Human Elongin-A is a subunit of a complex that stimulates transcription elongation, and the target here is its TFIIS N-terminal domain. The site is a mostly helical surface where alanines and other hydrophobic residues lie among charged side chains.

Target sequence: ESALQVVEKLQARLAANPDPKKLLKYLKKLSTLPITVDILAETGVGKTVNSLRKHEHVGSFARDLVAQWKKLVPVE

The starting antibody Fv: VH: EVQLVESGAEVKKPGSSVKVSCKASGYTFTRGRMHWVRQAPGQGLEWMGGIGLRSGVAYYAQKFQGRVTITADESTSTAYMELSSLRSEDTAVYYCARRPSIFRGAKYVWGQGTTVTVSS VL: QSALTQPASVSGSLGQSVTISCTGTSSDVGGYDDVSWYQQHPGKAPNLMIYENKRASGVSNRFSGSKSGNTASLTISGLQAEDEADYYCSSDVYGIYLVFGGGTKLTVL

Numbering runs sequentially along each chain. Antibody residues are marked heavy or light, and all others are the target's. Every structure and change in binding here is computed, with nothing measured. Each mutant is built on, and compared with, the best design so far: the incumbent.

## Heavy I102Y and light D92Q

What happens with tyrosine in CDR-H3 and glutamine in CDR-L3?

Prediction: The modelled interface improves greatly, and this mutant becomes the incumbent. The starting antibody has no reliable pose, but heavy Tyr102 now forms a backbone-to-backbone hydrogen bond with target Ala41 and rests against Glu42, Thr43 and Gly44. Light Gln92 makes no consistent contact, though either substitution could be responsible for the gain.

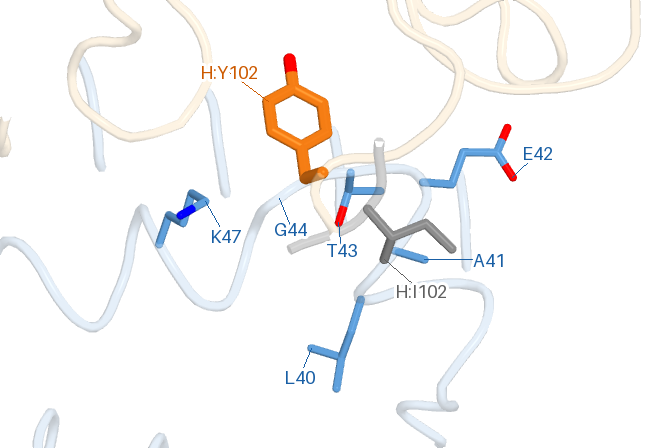
Heavy I102Y, with the old binder overlaid on the new pose, showing the old side chain in gray, the new in orange, and target Leu40 to Gly44 and Lys47 in blue. Only one of the repeated predictions is pictured each time, with dashes for its possible hydrogen bonds; the text follows the consensus of the predictions, so the two can differ.

## Heavy R33K

Does it matter which positive residue occupies this CDR-H1 position?

Prediction: Lysine is predicted to strengthen binding and is carried forward. It keeps arginine's salt bridge to target Glu8, hydrogen bond to Gln11 and packing against Thr43, giving up a hydrogen bond to the Thr43 backbone. Heavy Ser55 gains contact with Glu8, and light Ile96 with Ala15, so the slimmer side chain may let other loops settle closer.

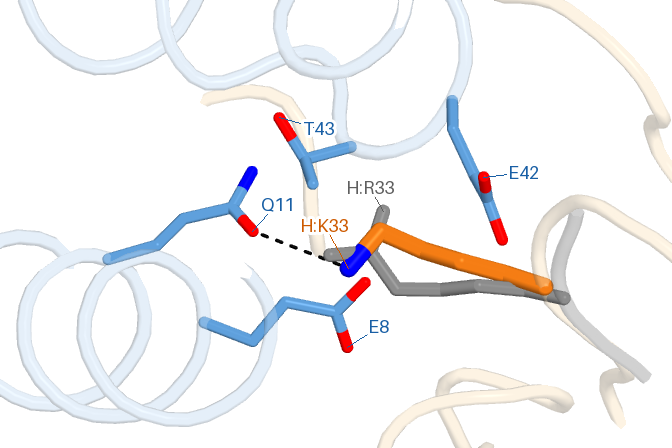
Heavy R33K beside target Glu8, Gln11, Glu42 and Thr43.

## Light Y94V

How does valine compare with tyrosine in CDR-L3?

Prediction: The modelled interface deteriorates slightly, so tyrosine stays. Valine preserves the contact with target Ala15 and the backbone hydrogen bond to Thr48, but seems too short to reach Ser51. Heavy Lys33 also loses its salt bridge to Glu8.

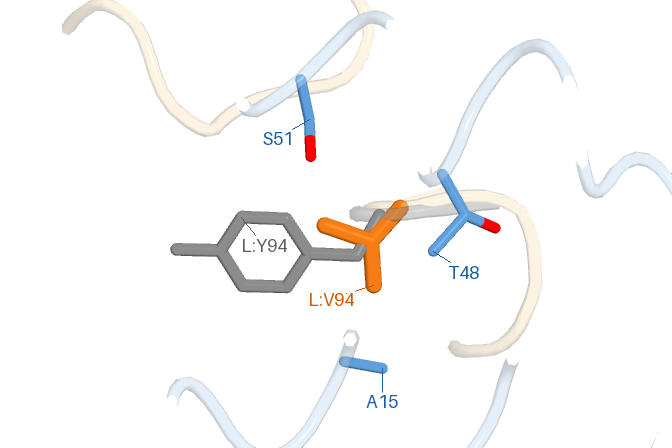
Light Y94V with target Ala15, Thr48 and Ser51.

## Light G30H

What if a CDR-L1 glycine becomes histidine?

Prediction: Modelled binding is about the same, and the incumbent stands. Glycine only grazes target Ser51 and Arg53, whereas histidine makes a backbone hydrogen bond to Arg53 and leans on Lys54. The added contacts bring no clear benefit.

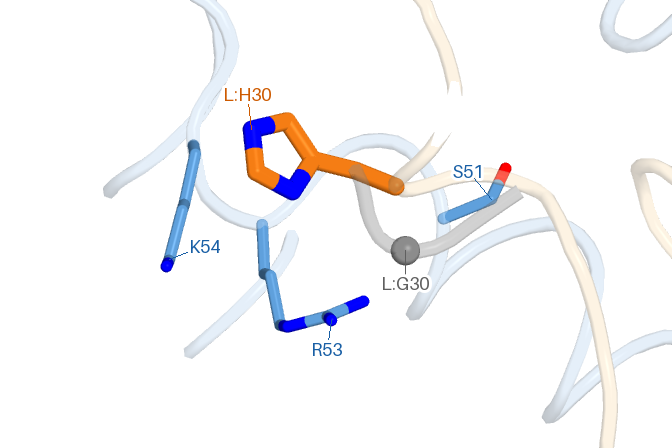
Light G30H near target Ser51, Arg53 and Lys54.

## Light G30Q

And glutamine at the same position?

Prediction: Again, computed binding hardly shifts, and glycine remains. Glutamine finds no lasting contact, while nearby light Ser27 and Asp28 gain backbone hydrogen bonds to target Arg53. This loop appears to have several comparable ways of meeting the target.

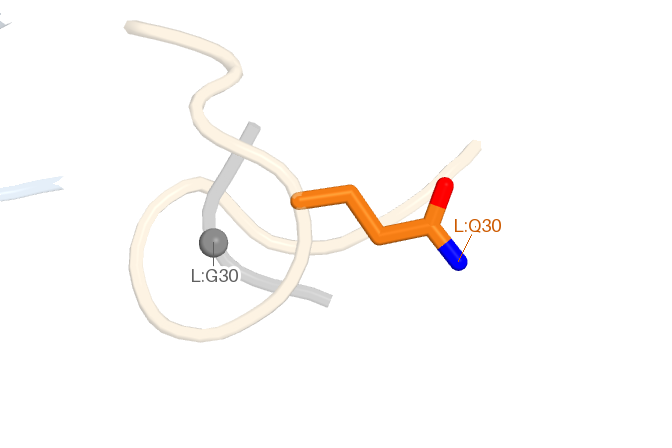
Light G30Q, with the old binder overlaid on the new pose and no target residue close enough to draw.

## Heavy V57N

What does polar asparagine do in place of a CDR-H2 valine?

Prediction: It is expected to weaken binding and is dropped. Valine's packing against target Glu8 and Lys9 gives way to a hydrogen bond to Glu8. Heavy Lys33 loses its salt bridge and heavy Ser55 its hold on Gln5, probably more than the new bond can repay.

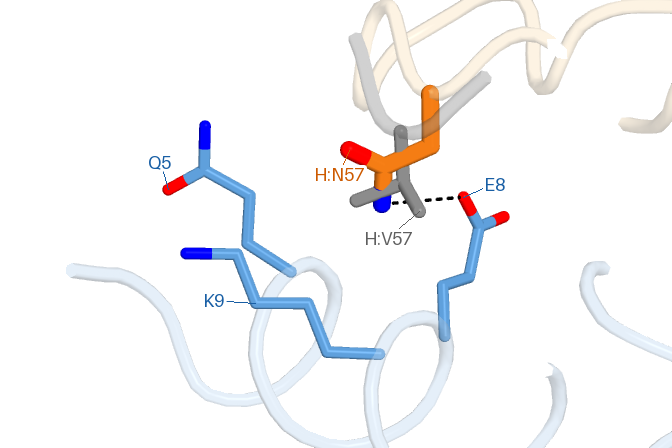
Heavy V57N beside target Gln5, Glu8 and Lys9.

## Heavy F103L

What if leucine replaces phenylalanine in CDR-H3?

Prediction: The modelled interface improves slightly, making this the new incumbent. Both side chains cover the hydrophobic patch of target Leu40, Ala41 and Val73, so the ring seems unnecessary. Light Asp34 takes over from light Asp33 against Lys47 and forms a salt bridge there, which may explain the small gain.

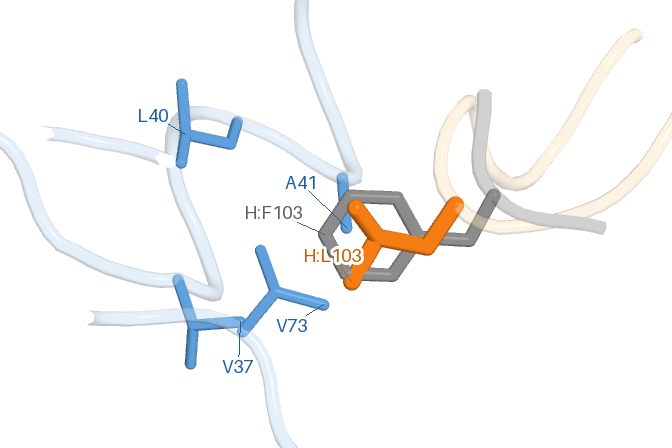
Heavy F103L with target Val37, Leu40, Ala41 and Val73.

## Heavy R31K

How does lysine fare in place of another CDR-H1 arginine?

Prediction: Modelled binding is essentially unchanged, and arginine is retained. Either residue lies against target Glu42, suggesting that both long, positive side chains suit this acidic neighbor.

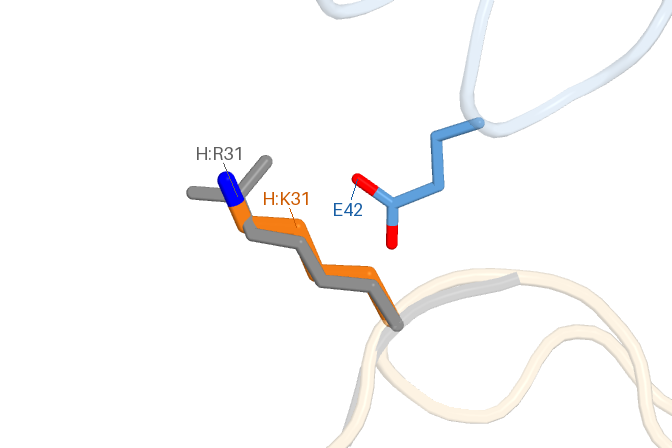
Heavy R31K next to target Glu42.

## Heavy K33P and light G95N

What follows from proline in CDR-H1 together with asparagine in CDR-L3?

Prediction: The modelled interface deteriorates sharply, leaving no reliable pose, and both are discarded. Proline cannot reproduce lysine's bonds to target Glu8 and Gln11. Light Gly95 skims Gln11, Thr43, Gly44, Lys47 and Thr48, where a side chain might not fit. Either substitution could be to blame.

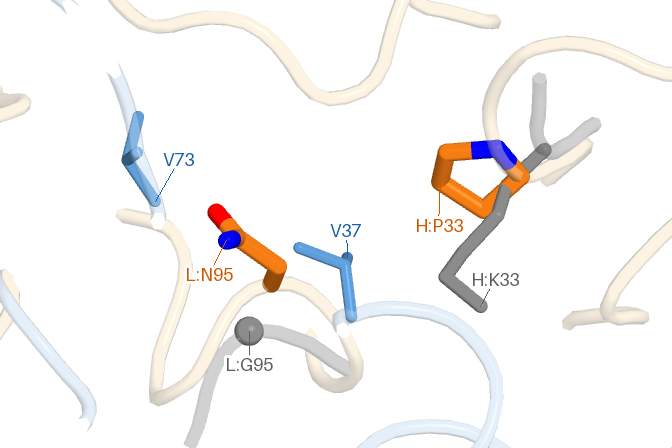
Light G95N and heavy K33P, with the old binder overlaid on the new pose and target Val37 and Val73 drawn.

## Heavy R31H

What about histidine at heavy position 31?

Prediction: This substitution is predicted to weaken binding and is left behind. Histidine still touches target Glu42 and adds a hydrogen bond to Asp38. However, heavy Arg54 leaves Leu4, while Ala15 loses its packing with light Ile96 and its hydrogen bond with light Tyr97. The cost may lie in those wider shifts.

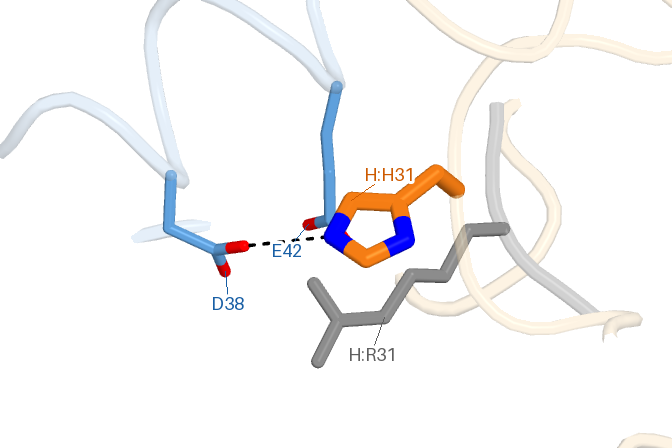
Heavy R31H with target Asp38 and Glu42.

## Heavy Y102I and light Y94W

What if CDR-H3 regains its isoleucine while CDR-L3 takes tryptophan?

Prediction: The modelled interface deteriorates, and the incumbent holds. Tryptophan keeps the contacts of light Tyr94 and adds target Leu14, Asn17 and Leu52. Isoleucine retains the backbone bond to Ala41 and contact with Lys47, but no longer packs against Ala41, Thr43 or Gly44. That loss may matter more, though the two effects cannot be separated.

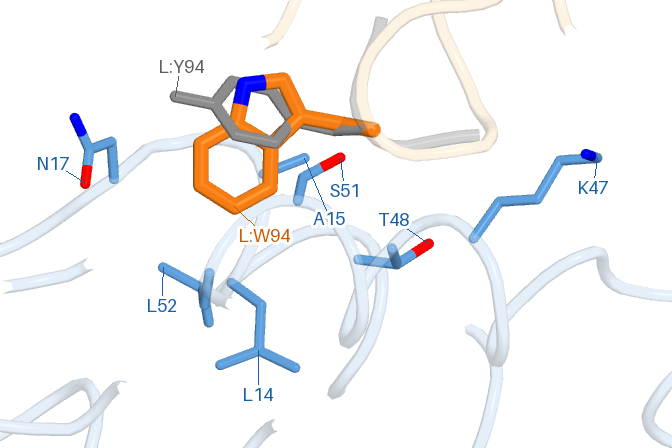
Light Y94W among target Leu14, Ala15, Asn17, Lys47, Thr48, Ser51 and Leu52.

## Heavy V57R and light G30E

How do new charges in CDR-H2 and CDR-L1 play out?

Prediction: Together they are expected to weaken binding, so neither is kept. Arginine lies against target Glu8 and Lys9 as valine does, without gaining a salt bridge. Glutamate has no stable partner and lacks the backbone hydrogen bond to Arg53 that glycine makes in the current incumbent. Light Asp28 gains salt bridges to Arg53 and Lys54, apparently too little to offset this and the heavy-chain contacts lost at Gln5, Glu42 and Thr43.

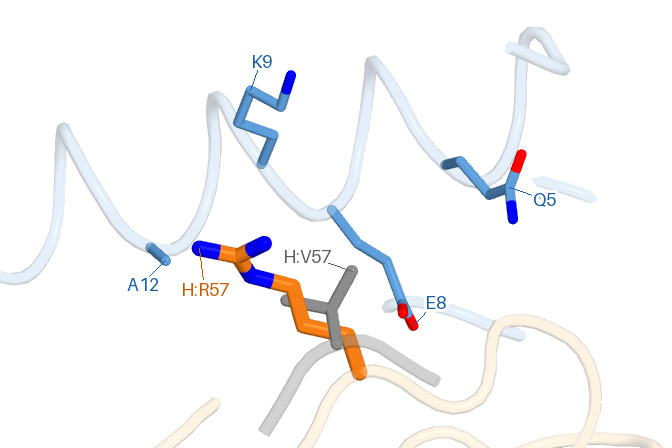
Heavy V57R near target Gln5, Glu8, Lys9 and Ala12.

## Heavy Y102I and light I96L

What if the CDR-H3 isoleucine is paired with leucine in CDR-L3?

Prediction: Computed binding weakens, and the pair is set aside. Leucine touches target Gln11, Ala12 and Ala15 just as light Ile96 does. Heavy Ile102 reaches only Gly44 and Lys47 and loses the Ala41 backbone bond. Both mutants that remove this tyrosine point to its value, although neither tests it alone.

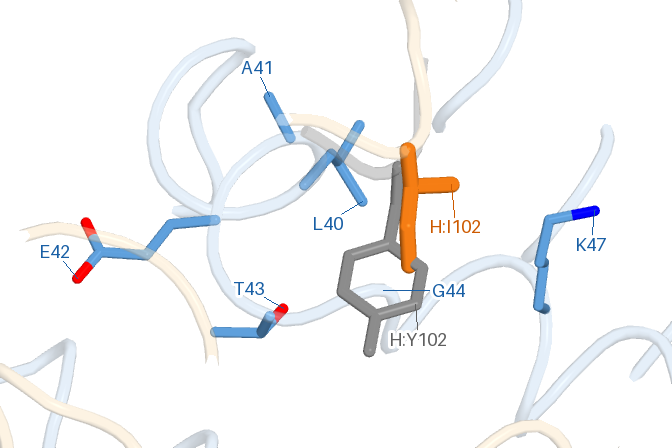
Heavy Y102I with target Leu40 to Gly44 and Lys47.

## Heavy K33R and light Y97R

What does arginine do in both CDR-H1 and CDR-L3?

Prediction: The modelled interface deteriorates, leaving the incumbent in place. Heavy Arg33 keeps the bonds to target Glu8 and Gln11 but trades packing against Thr43 for a hydrogen bond to its backbone. Light Arg97 still bonds to the Ala15 backbone, without tyrosine's packing. The earlier preference for lysine suggests the reversal contributes, but the light substitution may too.

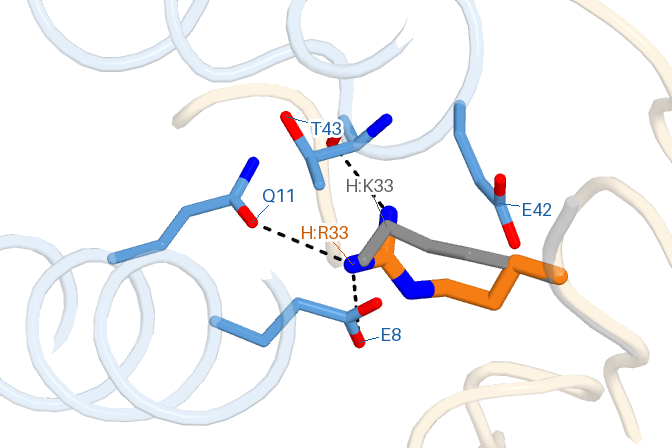
Heavy K33R beside target Glu8, Gln11, Glu42 and Thr43.

## Heavy Y59R

What happens when a CDR-H2 tyrosine becomes arginine?

Prediction: Binding is predicted to weaken greatly, so tyrosine stays. It has no persistent target contact, and arginine merely brushes Ala15 and Ala16, so local contacts do not explain the drop. The effect may be indirect: heavy Lys33 loses its Glu8 salt bridge, heavy Arg31 its packing against Glu42, and heavy Tyr102 its packing against Ala41.

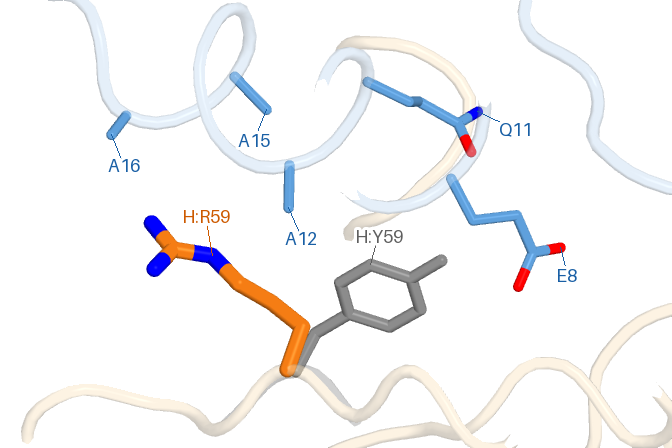
Heavy Y59R near target Glu8, Gln11, Ala12, Ala15 and Ala16.

## What the target wants

The best design overall carries heavy R33K, I102Y and F103L with light D92Q. Its modelled interface is confidently placed and far better than the start.

Final sequence: VH: EVQLVESGAEVKKPGSSVKVSCKASGYTFTRGKMHWVRQAPGQGLEWMGGIGLRSGVAYYAQKFQGRVTITADESTSTAYMELSSLRSEDTAVYYCARRPSYLRGAKYVWGQGTTVTVSS VL: QSALTQPASVSGSLGQSVTISCTGTSSDVGGYDDVSWYQQHPGKAPNLMIYENKRASGVSNRFSGSKSGNTASLTISGLQAEDEADYYCSSQVYGIYLVFGGGTKLTVL

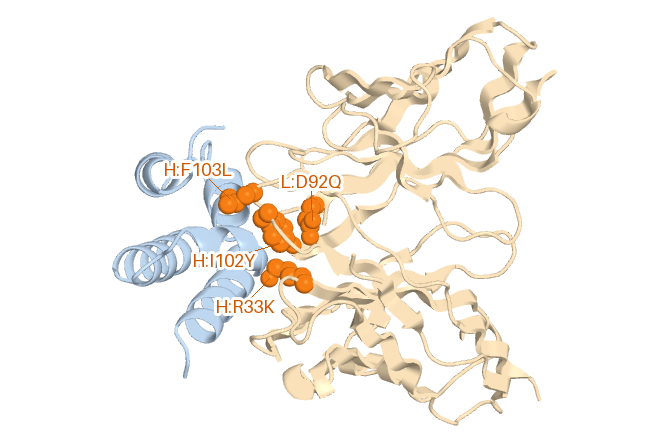
The final complex, with the target pale blue, the antibody pale orange and the substituted side chains as orange spheres.

The predictions favor lysine over arginine at heavy 33, facing target Glu8 and Gln11. In CDR-H3, they point to tyrosine at heavy 102, spanning Ala41, Thr43, Gly44 and Lys47, and slightly prefer leucine at heavy 103 for the hydrophobic patch. They also favor valine at heavy 57 and arginine or lysine at heavy 31. On the light chain, the preferred design gathers the large, hydrophobic Tyr94, Ile96 and Tyr97 around target Ala15 and pairs acidic light Asp34 with Lys47.

The predictions argue against asparagine at heavy 57, histidine at heavy 31 and, mildly, valine at light 94. They most strongly disfavor arginine at heavy 59 and the pairing of heavy K33P with light G95N. New contacts around target Arg53 and Lys54 bring no evident gain, while every mutant that loses the salt bridge to Glu8 is predicted to bind more weakly.